Mutating a nanobody against a cellulose-binding domain

The nanobody covered a patch of strands and adjoining loops in which tryptophans lie among small polar side chains. This surface belongs to a cellulose binding domain-containing protein from Pseudonocardiaceae. None of these nanobodies was made or assayed, so every structure and outcome here is a prediction.

Target sequence: MATARVTSSWQGGFQADVTVTNTGTARLNGWTVTWAKSGDQTINSLWNGRLTQTGTSVSVDDVGWNGTLAPGASGSFGYTASGATSTPELTCRVR

Starting nanobody: QVQLQESGGGLVQPGGSLRLSCAASGDTSSIVNRGWYRQSPGKQRELVATIMNDGNTGHVYSVKGRFTISRENAKNAWYLQMNSLKPEDTGVYYCHAIFRSMSHSWGQGTQVTVSS

Modelled complex:
């Protein structure tokens, strides 16, 4: 399960942290979080993740050390974006 | 613990240039993102430019083409070259680092004033 939280906002941009939590009973060995950008949103920077963008689709993979999650554990990444502050609907795939 | 120190701010006429420097001291090995923010009077602190560990950069639209962020890997330093300065660029500029732990470090700020 992945949730985004806006941690700071300003006119024309924001920062968000995304937390990926293993809500299951089995250990996870990686995750990918995907969402669709709204409007003309631009991701300026992203850390603790591997960003791939195709059209309006944004995909973020774990970077290894934050991708192995025991049940109940969480990994995180963060990003900054230009555009209207928003928390998109996230899709999380796990391995 | 990491300390960030800005330098290079000051008073400049419209159209002028300044170069800001951020020097990081302490254990910088866990820094995953570096950037510059600014705060204008009466406004919230906003992102200006950012540089990731792989060298990719981002700039907000209002400064794109005028400001350039860069870093010197060996010196634990990063820079903001500001050209074609406008009165709207006036504010306190902060260097900024994000750590692997998701914690943040900020410099104390350096004043940039663009006025005739």
């Amino acid at each position: 399960m992945a949730t985004a939280r806006v941690t700071s906002s300003w006119q024309g941009g924001f920062q968000a942290d995304v937390t990926v939590t293993n809500t299951g009973t089995a250990r996870l060995n990686g995750w990918t979080v995907t969402w669709a950008k709204s409007g003309d949103q631009t991701i300026n920077s992203l850390w603790n993740g591997r960003l791939t963008q195709t059209g309006t689709s944004v995909s973020v993979d774990d970077v290894g050390w934050n991708g192995t999650l025991a049940p109940g554990a969480s990994g995180s990444f963060g990003y900054t974006a230009s555009g209207a502050t928003s928390t998109p609907e996230l899709t999380c795939r796990v391995r | 613990q990491v300390q960030l120190q800005e330098s290079g701010g000051g008073l400049v006429q419209p159209g002028g240039s300044l170069r800001l420097s951020c020097a990081a001291s302490g254990d910088t090995s866990s820094i995953v993102n570096r950037g510059w923010y600014r705060q204008s009077p009466g406004k919230q602190r906003e992102l200006v430019a950012t540089i990731m560990n792989d060298g990719n950069t981002g700039h907000v639209y209002s400064v794109k083409g005028r400001f350039t962020i860069s870093r010197e890997n060996a010196k634990n330093a990063w820079y903001l070259q500001m050209n074609s300065l406008k009165p709207e660029d006036t504010g306190v500029y902060y260097c900024h680092a994000i750590f692997r732990s998701m914690s943040h470090s900020w410099g104390q700020g350096t004043q940039v004033t663009v006025s005739s």

Numbering runs sequentially along each chain rather than following an antibody scheme. At the start, the binder's Val32, Asn33, Ile98 and Met102 gathered around target Trp47, while its framework covered target Trp10. CDR2 lay over target Asn44 and Ser45, and CDR3 reached target Asn48 and Trp65. Each mutant was made from, and compared with, the baseline, meaning the best design up to that point.

1. V32A left predicted affinity about the same. In CDR1, alanine touched target Trp47 as valine had, suggesting that the two extra methyl groups added little. The baseline stayed.

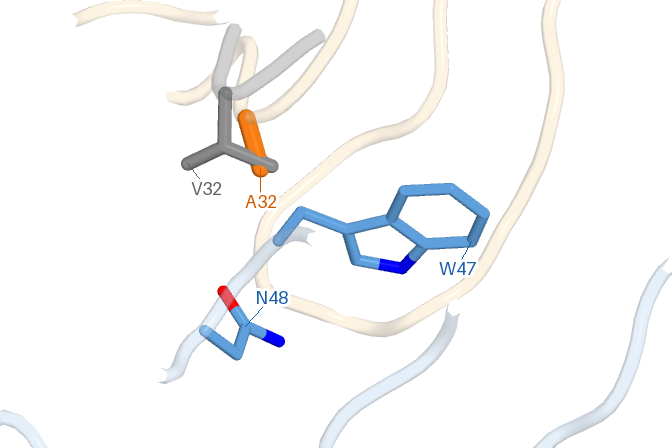
V32A beside target Trp47 and Asn48, with the old side chain gray, the new one orange and target residues blue. These views use one predicted model apiece and draw its polar contacts as dashes; the discussion ignores those that don't recur across predictions.

2. V32N, N33Q and H59R together made a much poorer predicted binder. Val32 and Asn33 had rested on target Trp47, while His59 in CDR2 only grazed target Asn44. A polar amide at 32 may suit the indole ring badly, but the mutant had no reliable pose and the three effects could not be separated.

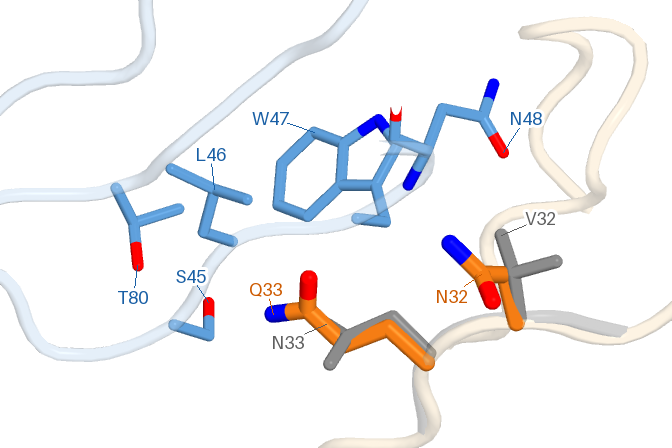
V32N and N33Q laid onto the baseline pose, near target Ser45, Trp47 and Asn48.

3. R100F was predicted to weaken binding greatly. Arg100 in CDR3 had lain against target Trp65 and hydrogen-bonded through its backbone to target Asn48. Phenylalanine could in principle do both, so those contacts do not explain why the model found no convincing placement.

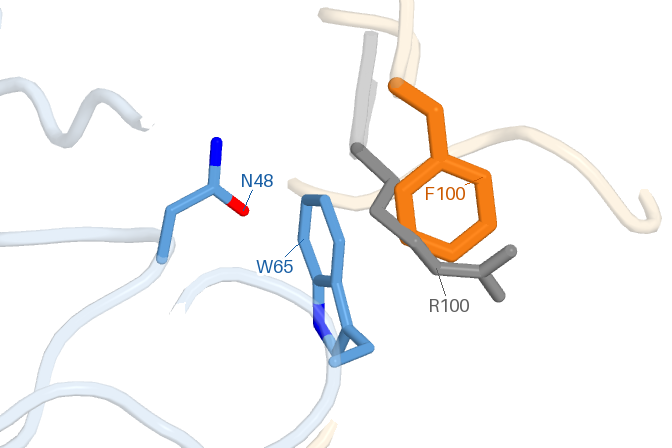
R100F with target Asn48 and Trp65.

4. With G58N and I98V, predicted affinity hardly moved. Asn58 in CDR2 packed against and hydrogen-bonded to target Asn44, which glycine had barely reached, and Val98 in CDR3 kept the contact with target Trp47. However, the binder's Thr50 lost target Asn44 and its Met52 lost target Ser45, perhaps cancelling any gain. Neither mutation was kept.

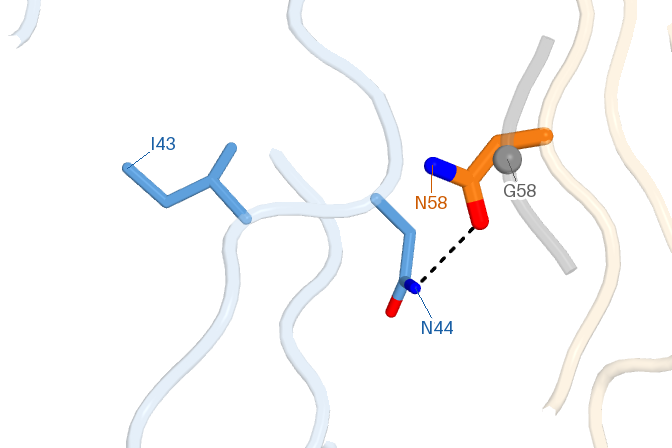
G58N next to target Ile43 and Asn44.

5. Combining N33M, M52L and R100F was expected neither to help nor to hurt. Met33, Leu52 and Phe100 kept their predecessors' contacts with target Trp47, Ser45, and Asn48 and Trp65, respectively. The binder gained hydrogen bonds from Tyr37 to target Gln15 and from Thr50 to target Ser45, but lost some packing on target Trp10 and Asn44. Phe100 could evidently be accommodated in this company, though the baseline did not change.

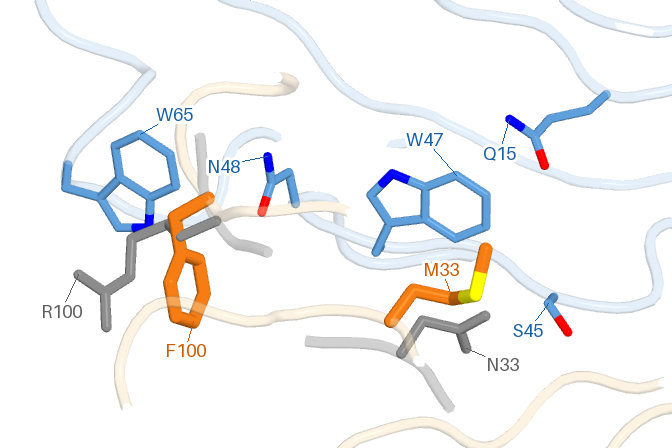
N33M and R100F among target Gln15, Ser45, Trp47, Asn48 and Trp65.

6. M52L with R100F gave a lower predicted affinity. The pose was too uncertain to show what became of the old contacts with target Ser45, Asn48 and Trp65. This mutant differed from the previous one only in lacking N33M, so methionine against target Trp47 seems to have made the pair tolerable.

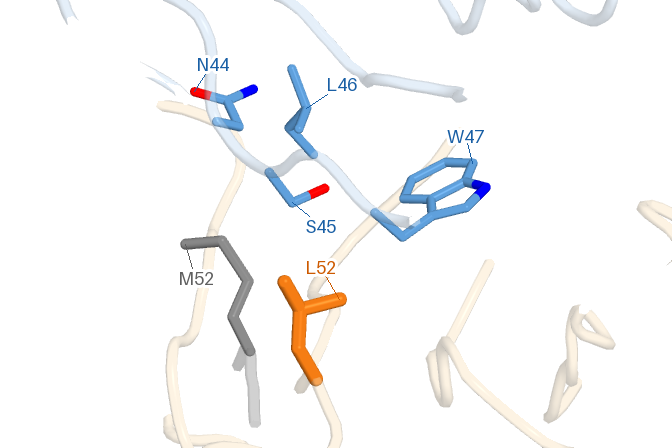
M52L beside target Asn44, Ser45, Leu46 and Trp47.

7. V32P, T50S and R100K were together expected to reduce affinity. The original residues had touched target Trp47, Asn44 and Ser45, and Asn48 and Trp65, respectively. Proline restricts the backbone, serine drops a methyl group and lysine lacks arginine's flat guanidinium, but without a dependable pose no one change could be blamed.

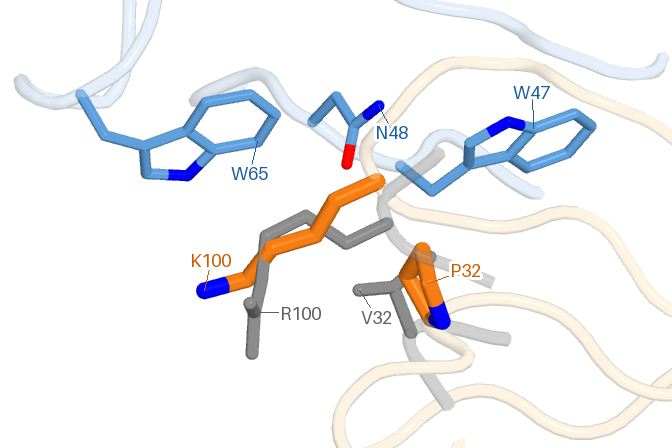
V32P and R100K with target Trp47, Asn48 and Trp65.

8. I98V was predicted to strengthen binding, and the mutant became the baseline. Valine still packed on target Trp47, and the binder's Thr50 gained a hydrogen bond to target Ser45. Being shorter by one carbon may have let the nanobody settle more comfortably. Since mutant 4 had shown no gain, G58N apparently offset this benefit there.

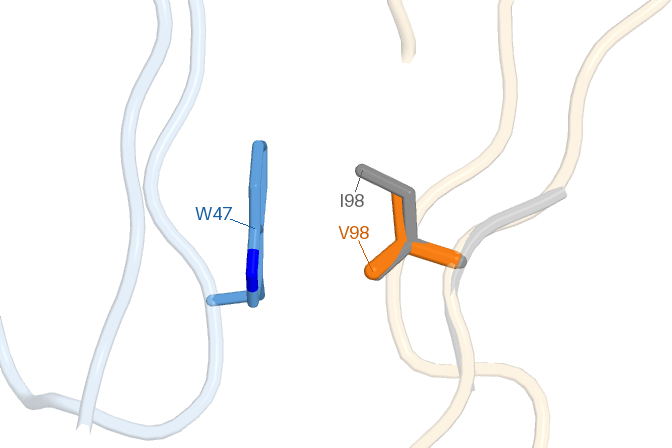
I98V against target Trp47.

9. Adding M52L, G58N and R100F produced a far poorer predicted binder, with no trustworthy pose. In the baseline, Met52 had touched target Ser45 and Leu46, Gly58 had skimmed target Asn44, and Arg100 had met target Asn48 and Trp65. As in mutants 3 and 6, Phe100 was paired with Asn33, although the other two mutations may also have contributed.

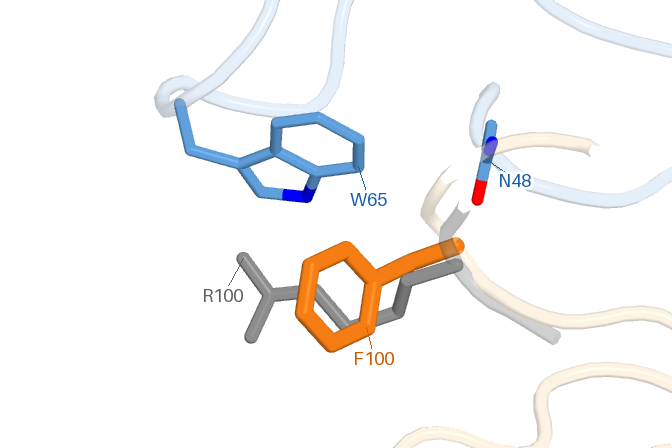
R100F near target Asn48 and Trp65.

10. T50V was expected to hurt. Valine, almost the same shape as threonine, preserved the CDR2 packing on target Asn44 and Ser45 but could not hydrogen-bond to Ser45. The binder's Asn33 picked up a bond to that serine, apparently without compensating, which points to the threonine hydroxyl as the useful feature.

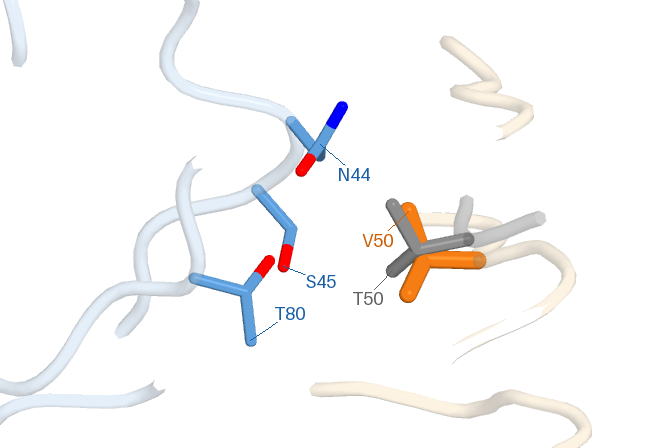
T50V with target Asn44, Ser45 and Thr80.

11. For T50R, G58Y and R100P, predicted affinity was much lower. Arginine replaced the small hydrogen-bonding partner of target Ser45, tyrosine added bulk near target Asn44, and proline constrained the backbone that had bonded to target Asn48. Any of these might have disrupted the interface, and no reliable pose emerged to distinguish them.

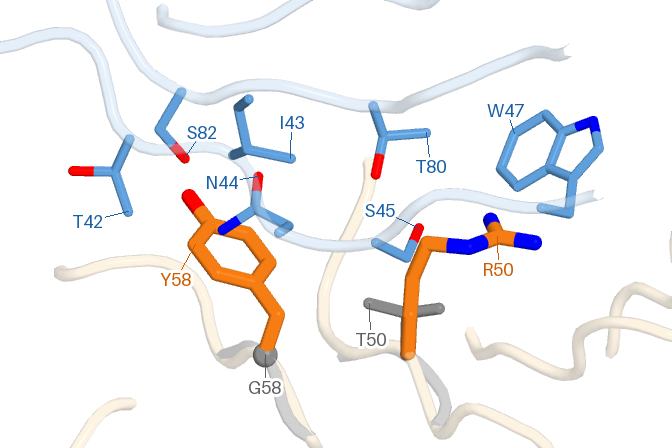
T50R and G58Y laid onto the baseline pose, near target Asn44, Ser45, Trp47 and Thr80.

12. V32A, N33M and G58N yielded a better predicted binder, and all three entered the baseline. Ala32 and Met33 stayed on target Trp47, now joined by the binder's Met52, and Asn58 packed on target Asn44. Framework Tyr37 gained packing on target Ser8 and a hydrogen bond to target Gln15. Meanwhile the binder's Gln44 left target Trp10, and its Leu47 and Thr50 left target Asn44. A more hydrophobic rim around the indole is a plausible explanation, but the credit belongs to the set.

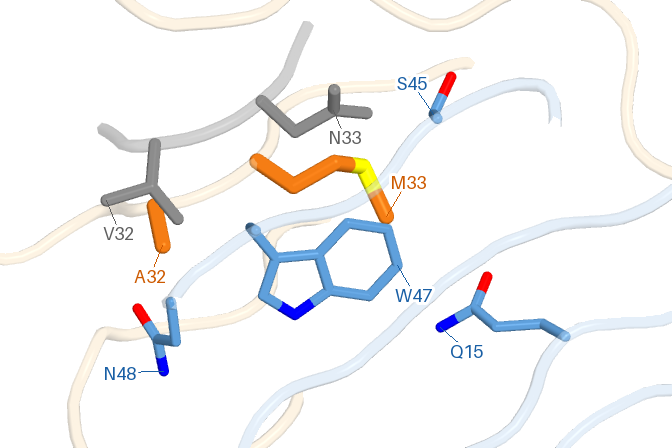
V32A and N33M with target Gln15, Ser45, Trp47 and Asn48.

13. T50F was predicted to weaken binding sharply. It removed the hydroxyl that bonded to target Ser45, and the mutant could not be placed with confidence. The loss exceeded that seen with valine on the earlier baseline, suggesting that the ring was also too bulky.

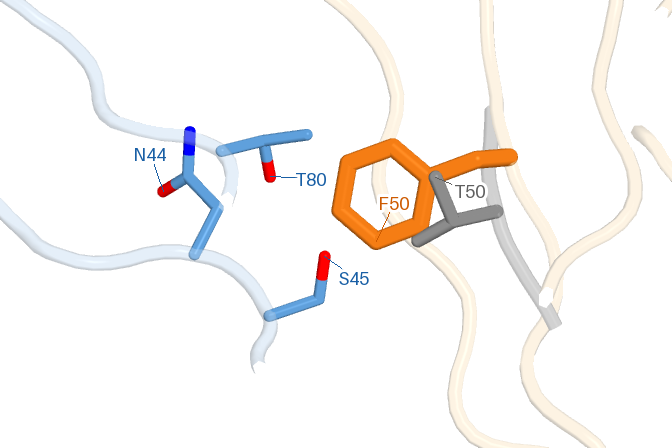
T50F beside target Asn44, Ser45 and Thr80.

14. S29F and S103A made no real difference to predicted affinity and were dropped. Neither position, in CDR1 and CDR3 respectively, held a steady contact with the target before or after, so the new aromatic ring presumably had nothing to pack against.

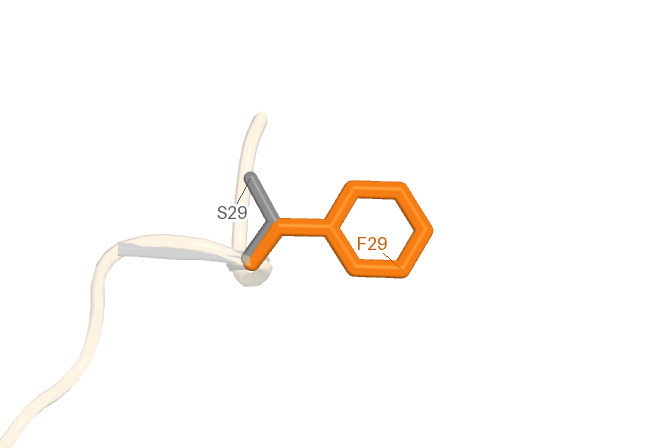
S29F, with no target residue close enough to be drawn.

15. M33P lowered predicted affinity. Proline still touched target Trp47, but the binder's Tyr37 lost its packing on target Ser8 and its His96 lost a hydrogen bond to target Gln15. The short, rigid ring may have shifted how the nanobody sat on the strands.

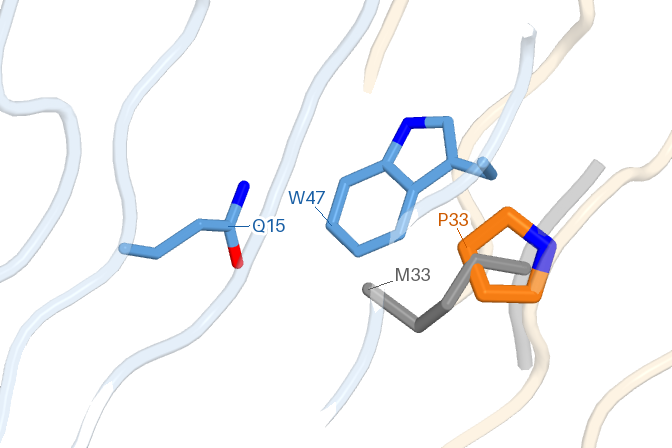
M33P with target Gln15 and Trp47.

16. M52L plus N53D was about as good a predicted binder as the baseline, which was retained. Leucine took over methionine's contact with target Trp47, so either hydrophobic side chain seemed adequate. Position 53 had no stable partner on the target as asparagine or as aspartate.

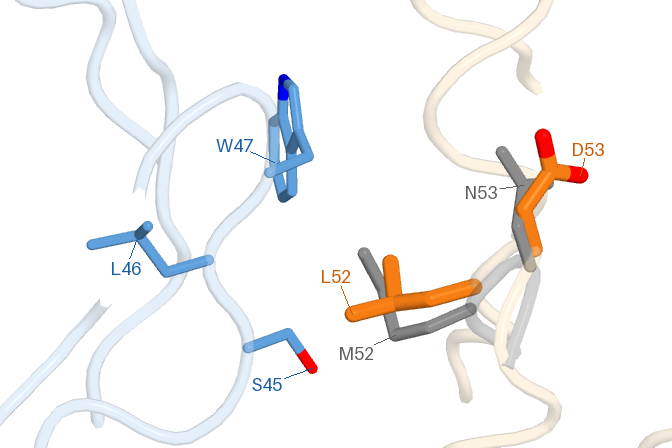
M52L and N53D near target Ser45, Leu46 and Trp47.

17. F99R with R100F was expected to enhance affinity, and both were carried forward. Phe99 had only brushed target Asn48, and Arg99 made no steady contact. Phe100 kept the backbone bond to target Asn48 and the packing on target Trp65, a reasonable partner for an aromatic ring. Met33 was present, as in mutant 5, and may again have accommodated Phe100, while Arg99 preserved the loop's charge. The contacts alone do not explain the gain or assign it to either mutation.

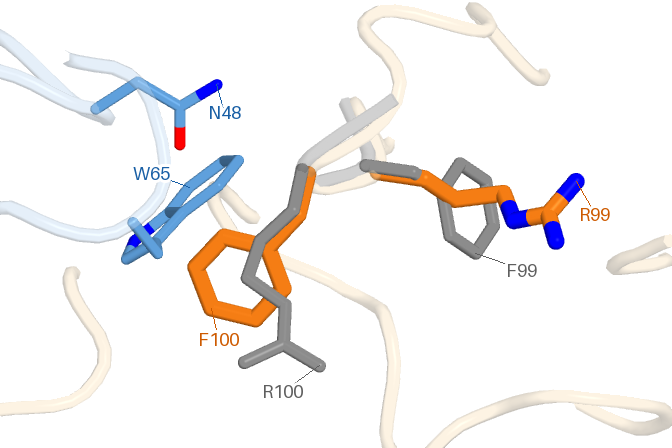
F99R and R100F with target Asn48 and Trp65.

18. M102Y was predicted to weaken binding severely, leaving no credible pose. Met102 in CDR3 had fitted against target Asp17, Ser76 and Phe77. A flexible, unbranched chain can probably follow that surface where a broad, rigid ring cannot.

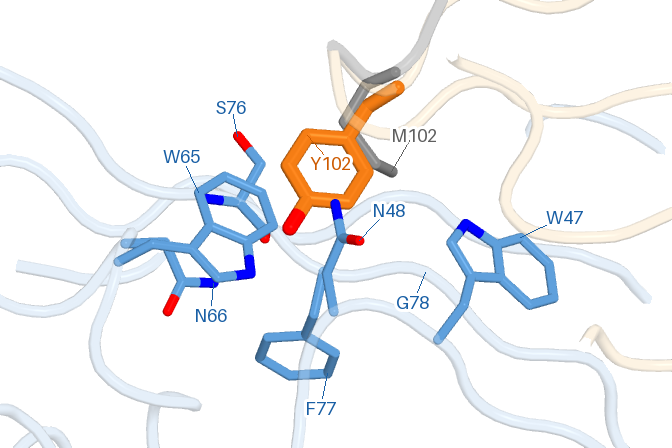
M102Y laid onto the baseline pose, near target Trp47, Trp65, Ser76 and Phe77.

Mutant 17 was the best design overall and a far better predicted binder than the start. It carried V32A, N33M, G58N, I98V, F99R and R100F, and its interface was modelled with confidence.

Final nanobody: QVQLQESGGGLVQPGGSLRLSCAASGDTSSIAMRGWYRQSPGKQRELVATIMNDGNTNHVYSVKGRFTISRENAKNAWYLQMNSLKPEDTGVYYCHAVRFSMSHSWGQGTQVTVSS

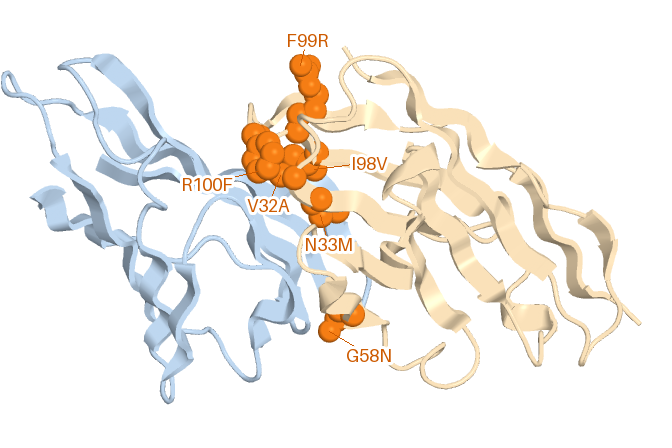
The final complex, with the target pale blue, the binder pale orange and side chains that differ from the start shown as orange spheres.

The predictions favored surrounding target Trp47 with small or flexible hydrophobic side chains: the binder's Ala32, Met33, Val98, and methionine or leucine at 52. Along the polar edge, they favored a small hydrogen-bonding residue, Thr50, opposite target Ser45, and accepted Asn58 against target Asn44. In CDR3, position 100 covered target Trp65 while its backbone bonded to target Asn48, and phenylalanine was favored there only alongside Met33 and Arg99. Met102 suited the surface at target Asp17, Ser76 and Phe77.

The remaining contacts came from residues that were never mutated. The binder's Tyr37, Glu46 and Leu47 covered target Trp10, its Tyr37 and His96 hydrogen-bonded to target Gln15, and its His104 bonded to target Asp17. The predictions argued against aromatic bulk at binder positions 50 and 102, removing the hydroxyl at 50, proline at 33, and Phe100 in combination with Asn33.